# Reading a minibinder's interface with SixA

Target, the phosphohistidine phosphatase SixA from Halieaceae: MHLTIFRHGQAGPAARDSLRELTSTGRDEVSRGVLAMREYCRSADMDLPGLVLFSDWRRTTQTADIITEALSQPRQEPCSALVPGRGVDDVCAALDQLMEAGQEGHLLLVSHQPLVSMLVDYLLGDPGRVPPLSPGGLAMLELEAPGPGCATLTRYMLPPHYEAHL

Starting binder, 86 residues: MKEILKDEELNKKLPEEGKEPLGKDSAVYKVKYKDKKEYFYLYPTPKNTVYVYYAIESLTEEDIKEIYKILKKYLGDKVKIKFENI

The predicted pose of the binder on its target:
Amino acid sequence: MHLTIFRHGQAGPAARDSLRELTSTGRDEVSRGVLAMREYCRSADMDLPGLVLFSDWRRTTQTADIITEALSQPRQEPCSALVPGRGVDDVCAALDQLMEAGQEGHLLLVSHQPLVSMLVDYLLGDPGRVPPLSPGGLAMLELEAPGPGCATLTRYMLPPHYEAHL
Amino acid sequence: MKEILKDEELNKKLPEEGKEPLGKDSAVYKVKYKDKKEYFYLYPTPKNTVYVYYAIESLTEEDIKEIYKILKKYLGDKVKIKFENI
């Protein structure tokens, strides 16, 4: 199964964290990030994400909306395992349930730090293989199982250029 | 299945007070600050950089300066410390 882990775009200040929204730079970078992912999928003969799971916080919802607008007919669903304060175990349990229910192809997750970088490090079983995801950054993995070291890194792309990081 | 522990040496230099790992054997900690209502995430990395992730309302500029001094005291001058919102 292909798995993309996407950190929400740059978000502005607000009175409370739940009220933070993407900046214009954050929206532009998310657009460039999803286009870079699409271009890689085309070059690698890889399916685009058919399911986009997102934290239903404002900035992650806005990020997921931009991503799905750039994709062909993806399902887009909120996922409580991706909200702030959740851990790797919560995400892996959700992934287990999805894979047991027959989820295949390419899954994309939209979430927050520290969870997005913890998840990448956990699934690769190789902390420090990549730097922590910056806002609007993404990691693409080939996932065998939602366990430690059970994935391989296929692409790692950070703003502003989204250059391949091997 | 174990959490990632590759930054154990940095984690050993940090005080244990109010520090809870985000999973068994995790190098990432949820740290309670001051009155136990506010917290931040402490994320050590192998490249001598420690990230502090926090919700915008959880830490003031004064809190950030204080946490920076505490972390520098325990980790030393060669460690980079980066503060980012979640």

The binder's sheet lies against target P114, S117, M118 and P132. Its loop at positions 55–57 meets target R16, D17 and R20, while its C-terminal strand reaches target R7, H8 and R59.

All structures and binding changes here are computed, not measured. Each mutant adds replacements to the running best, initially the starting binder, and is compared with it.

## The C-terminus and central sheet

What happens with I4E, E57K and I86V?

Result: The mutant is expected to be a weaker binder. Binder E57 lies against target R16 and hydrogen-bonds to the D17 backbone, whereas lysine only grazes target A14 and A15, perhaps repelled by the arginine. The shorter V86 keeps its backbone hydrogen bonds but loses target D17 and P84. Position 4 has no lasting contact.

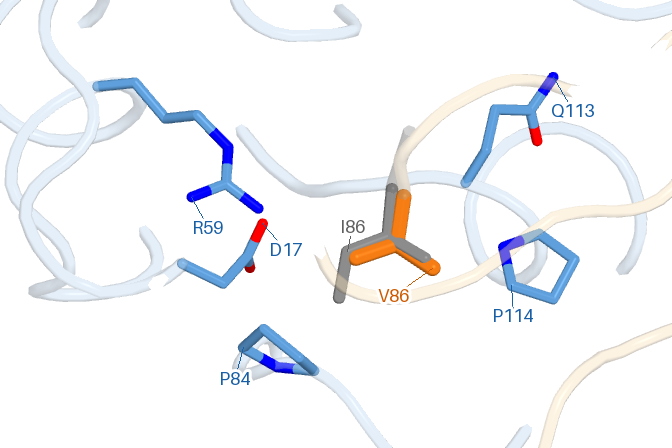
I86V near target D17, R59, P84 and Q113, with the old side chain gray, the new one orange and target residues blue. The close-ups each come from a single predicted structure, whose polar contacts are dashed; some don't hold up in repeat predictions, and the text doesn't count them.

How does a mutant with K19F, L22I and Y43M fare?

Result: It scores above the starting binder and becomes the running best. On strand 3, methionine gives up the tyrosine's contact with target P114 and hydrogen bond to D121, but keeps S117 and reaches P132. Binder I22 leaves target M118, while binder D25 now touches it and hydrogen-bonds to the target's V88 backbone. F19 makes no stable contact. No replacement can be credited alone.

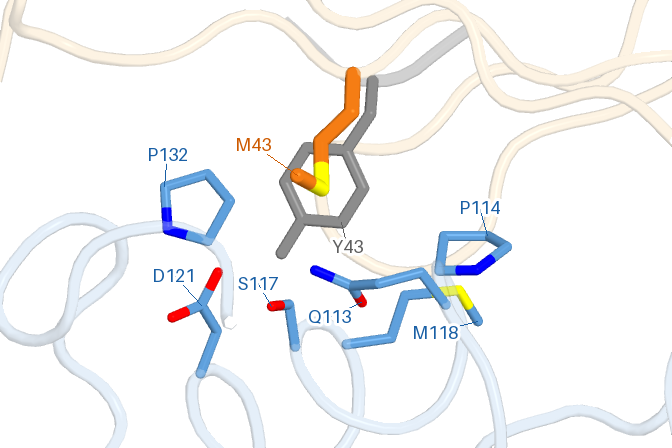
Y43M beside target P114, S117, D121 and P132.

What follows from Y41L, M43F and Y51E?

Result: Predicted affinity drops sharply. L41 still touches target P114 and E51 still touches P132, but F43 keeps only S117. Binder V28 loses target P114, and binder E84 loses its salt bridge to target R7. Leucine and glutamate may cover the prolines less well than aromatic rings do.

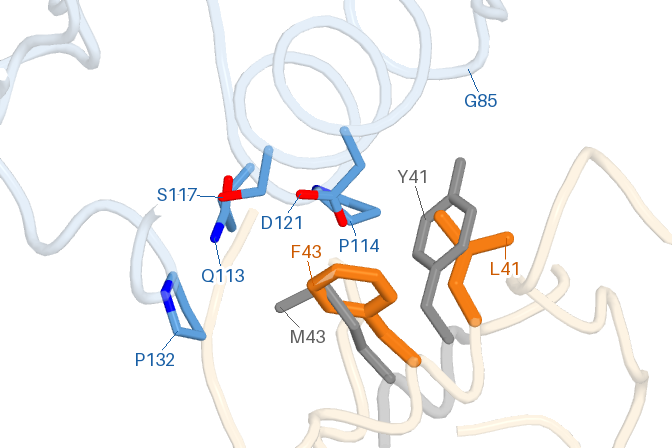
M43F and Y41L near target P114, S117 and P132.

Where do V28Y, M43H and E84A leave the design?

Result: It scores far below the running best. On strand 2, Y28 adds target S117 to the valine's partners, P114 and M118. However, H43 loses the methionine's contacts, and A84 cannot pair with target R7. These losses plausibly outweigh the added contact.

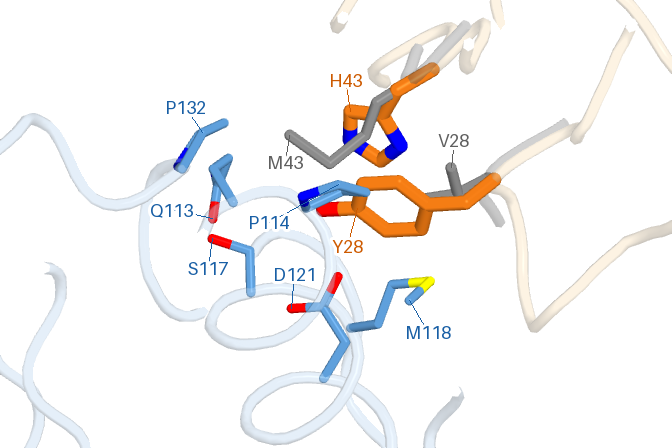
V28Y and M43H near target P114, S117, M118 and P132.

What is the effect of M1Q, Y41F, Y51I and E84Y?

Result: These replacements are expected to reduce affinity. Q1 loses the methionine's contacts with target P127 and G128, I51 only brushes target P132, and Y84 forfeits the salt bridge. F41 stays on target P114, but binder Y53 loses a hydrogen bond to target Q113. New contacts elsewhere apparently do not compensate.

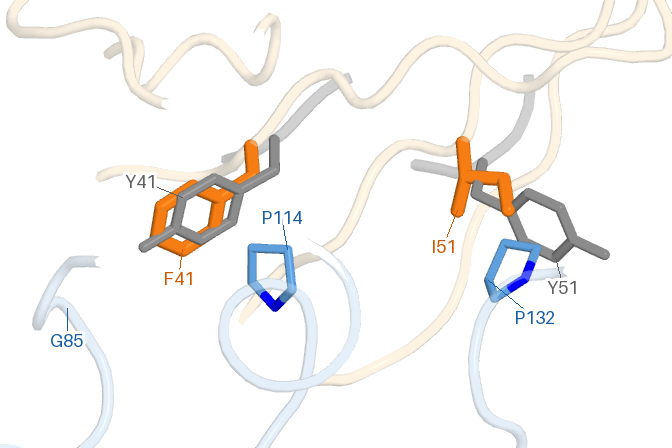
Y41F and Y51I with target G85, P114 and P132.

## The loops and their neighboring strands

How do E16H, S26N, D63E and E66D compare?

Result: The mutant is expected to be a stronger binder, and all four replacements carry forward in the new running best. Binder positions 16, 63 and 66 lie in helices with no lasting target contact. Loop residue N26 grazes target V88 and Y122, much as serine does. The contacts do not explain the gain.

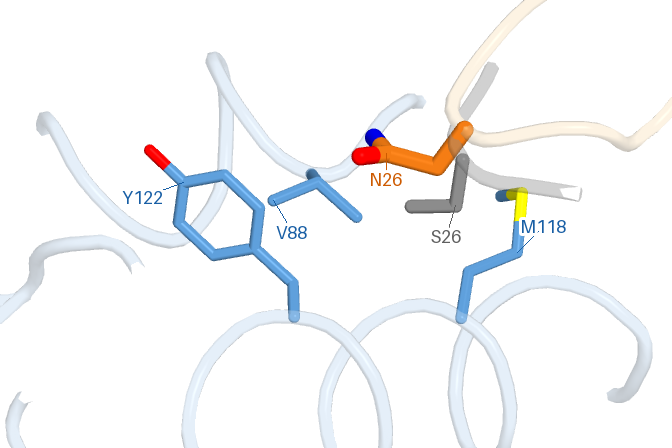
S26N near target V88, M118 and Y122.

What comes of T45G, I56V, E57K and N85W?

Result: This mutant scores below the running best. Glycine removes the side chain touching target P132, and the smaller V56 loses target A14 and R16. K57 sacrifices the salt bridge that glutamate now makes with target R16, along with the hydrogen bond to D17. W85 adds target P13, seemingly too little to offset this.

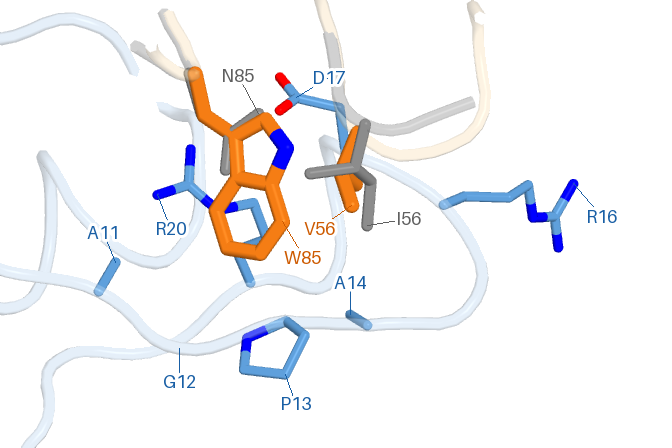
I56V and N85W near target P13, A14, R16, D17 and R20.

What about N26Q, T45S, E57D and E84D?

Result: Predicted affinity is essentially unchanged, and the running best stays. Q26 rests on target Y122, S45 retains P132, and D84 preserves the salt bridge to R7. The shorter D57 touches target R16 without the salt bridge or the hydrogen bond to D17, although the binder's I56 backbone now bonds to D17. These conservative replacements appear tolerable together.

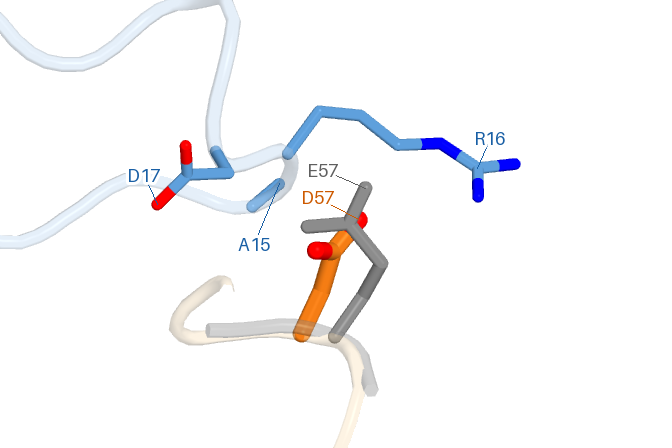
E57D beside target A15, R16 and D17.

How does the design respond to V28A, I56Y and E84I?

Result: It is expected to be a much weaker binder. A28 is too short to maintain the valine's packing on target P114 and M118, and I84 cannot form a salt bridge with R7. Y56 trades target A14 and R16 for P13 and a backbone hydrogen bond to D17. Binder D25 also loses target V88 and M118, so the disruption is widespread.

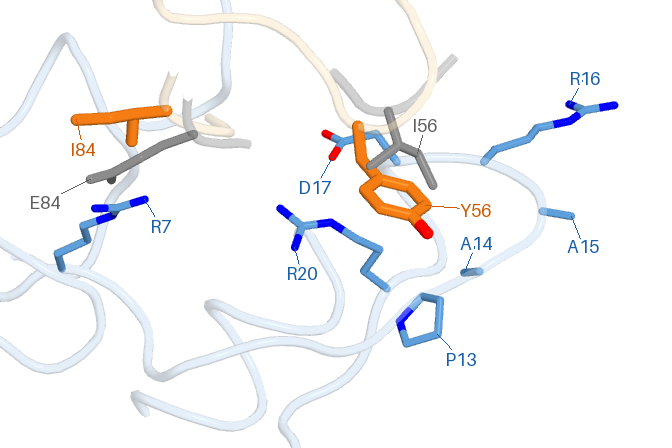
I56Y and E84I with target R7, P13, R16, D17 and R20.

What do Y39D, A55D and I56E do?

Result: They are expected to reduce affinity greatly. D55 puts a negative charge beside target D17, E56 loses all the isoleucine's packing, and binder E57 loses its salt bridge. D39 gives up only a faint contact with target G85. Despite the nearby target arginines, this patch seems to suit nonpolar side chains at binder positions 55 and 56.

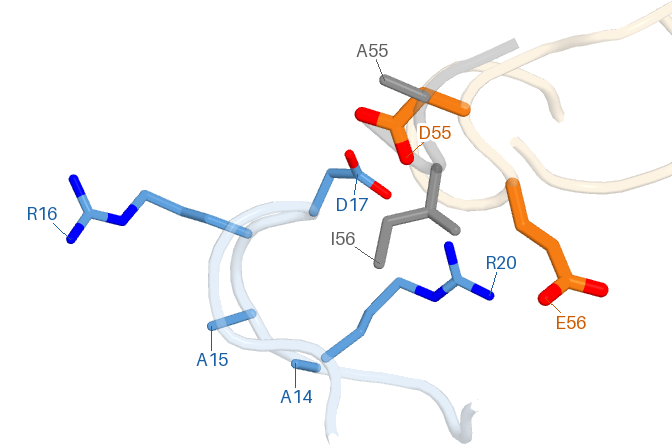
I56E and A55D near target R16, D17 and R20.

Where does a mutant with D25S, N26Y and A55P land?

Result: It scores below the running best. The large Y26 spreads across target M118, D121, Y122 and P127, and P55 remains against D17. Yet S25, on strand 1, loses the aspartate's hydrogen bond to the target's V88 backbone and its contact with M118. That specific bond may matter more than broader coverage.

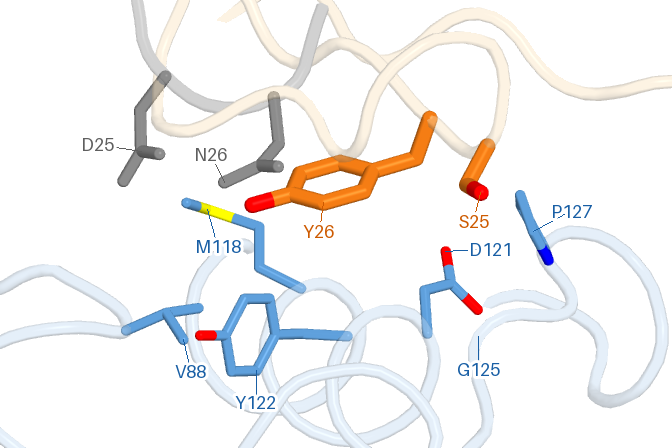
N26Y and D25S near target V88, M118, Y122 and P127, with the old binder laid onto the new pose.

## The sheet face and flanking loops

What is the outcome of N26S, Y41F, M43A and K47N?

Result: A far weaker binder is expected. In the running best, Y41 hydrogen-bonds to the target's G85 backbone and lies on P114. F41 lacks the hydroxyl and here loses both contacts, while A43 reaches neither target S117 nor P132. S26 and N47 make no stable contact. The binder shifts position, and its D25 contacts and E57 salt bridge disappear, suggesting that strand 3 helps seat the whole interface.

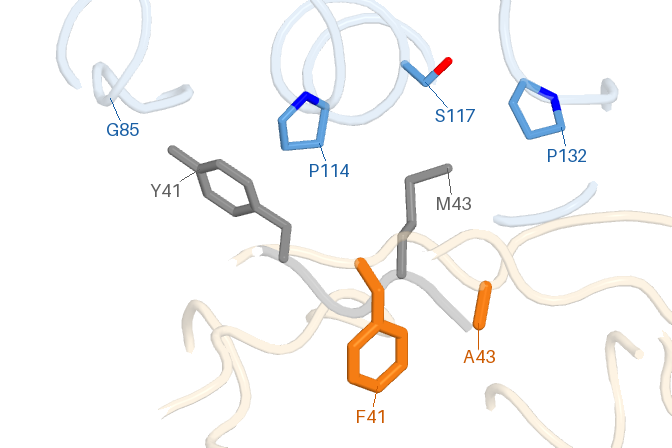
M43A and Y41F with target G85, P114, S117 and P132.

How do Y41I, Y53N, I56Y and N85Y fare together?

Result: The mutant scores far below the running best. I41 loses target G85 and P114, and N53, on strand 4, only skims Q113 and P114. Y56 gains target P13 and a hydrogen bond to the A14 backbone, while Y85 keeps the asparagine's contacts. The binder moves, and its D25 and V28 lose contacts. Removing both rings from target P114 is a plausible cause.

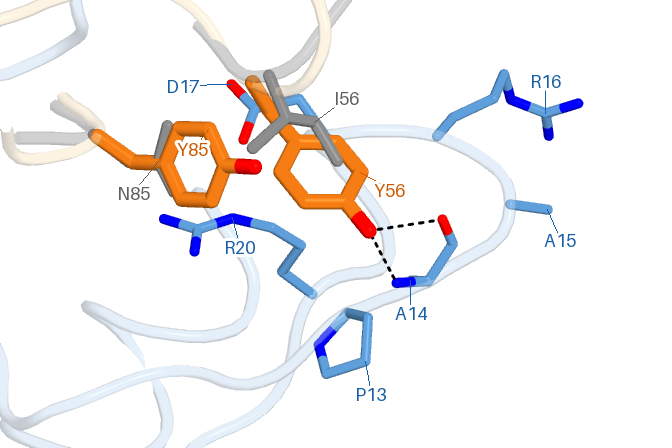
I56Y and N85Y near target P13, A14, R16, D17 and R20.

What happens with N26Q, K47M and E57D?

Result: The mutant scores about level with the running best, which is retained. Q26 lies against target M118 and Y122, and loop position 47 remains out of contact. D57 again touches target R16 without a salt bridge, while the binder's I56 backbone bonds to target D17. That salt bridge therefore seems dispensable in this setting.

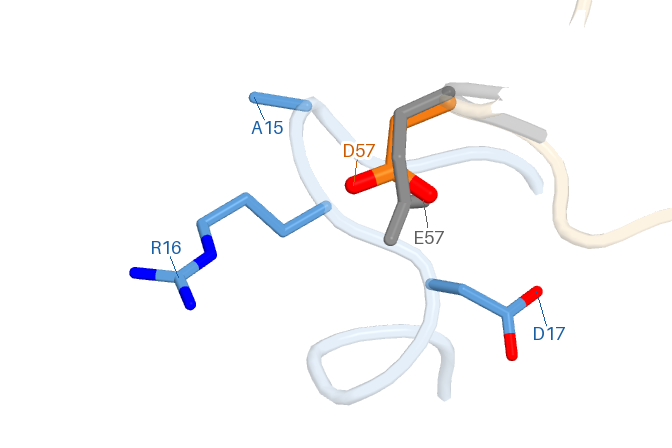
E57D with target A15, R16 and D17.

What follows from D25N, N26K and E57K?

Result: Affinity is expected to fall steeply. N25, though similar in shape to aspartate, loses target V88 and M118, and K26 has no lasting contact. K57 again leaves target R16 and D17. An acid may better accept the backbone hydrogen bond at position 25, but these replacements' effects cannot be separated.

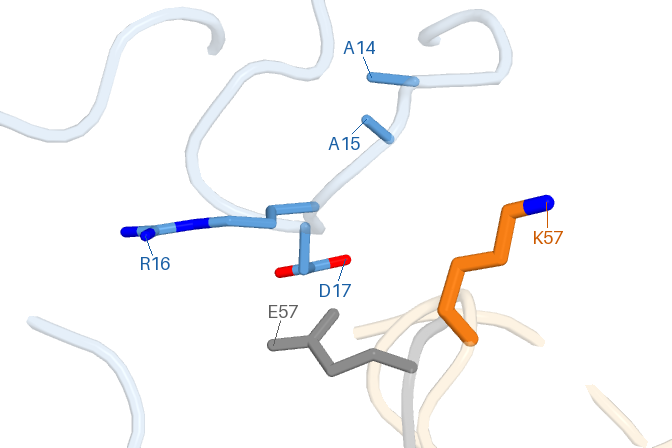
E57K near target A14, A15, R16 and D17.

## The whole interface

The overall best carries K19F, L22I and Y43M together with E16H, S26N, D63E and E66D. It is expected to be a much stronger binder than the start, and its interface is predicted with confidence.

Final binder: MKEILKDEELNKKLPHEGFEPIGKDNAVYKVKYKDKKEYFYLMPTPKNTVYVYYAIESLTEEEIKDIYKILKKYLGDKVKIKFENI

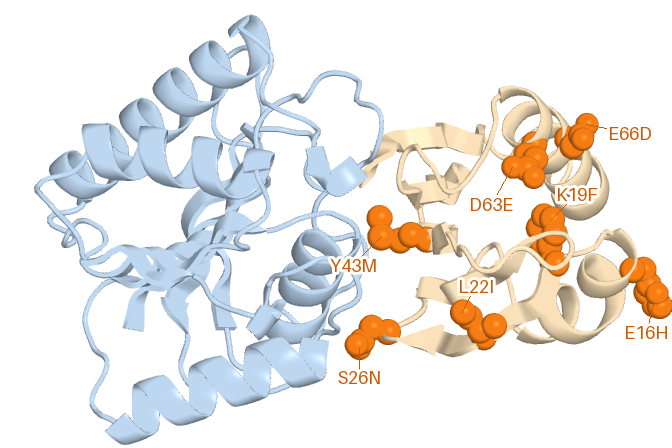
The final complex, with the target pale blue, the binder pale orange and side chains that differ from the start as orange spheres.

Because replacements come in groups, preferences at single positions are inferences. Over the target's P114, S117, M118 and P132 surface, the predictions favor binder valine at 28, methionine at 43 and tyrosines at 41, 51 and 53, with Y41 also bonding to the target's G85 backbone. Position 45 accepts threonine or serine.

Around that center, they favor binder aspartate at 25 for the target's V88 backbone, and either acid at 57 and 84, facing target R16 and R7 respectively. Alanine at 55 and isoleucines at 56 and 86 suit the region around target D17, while the backbone of binder residues 85 and 86 bonds to target R7, H8, R20 and R59.

The predictions argue against lysine at 57, acids at 55 and 56, losing the negative charge at 25 or 84, and stripping away the central rings or methionine. Extra contacts from bulky side chains do not appear to repay those losses.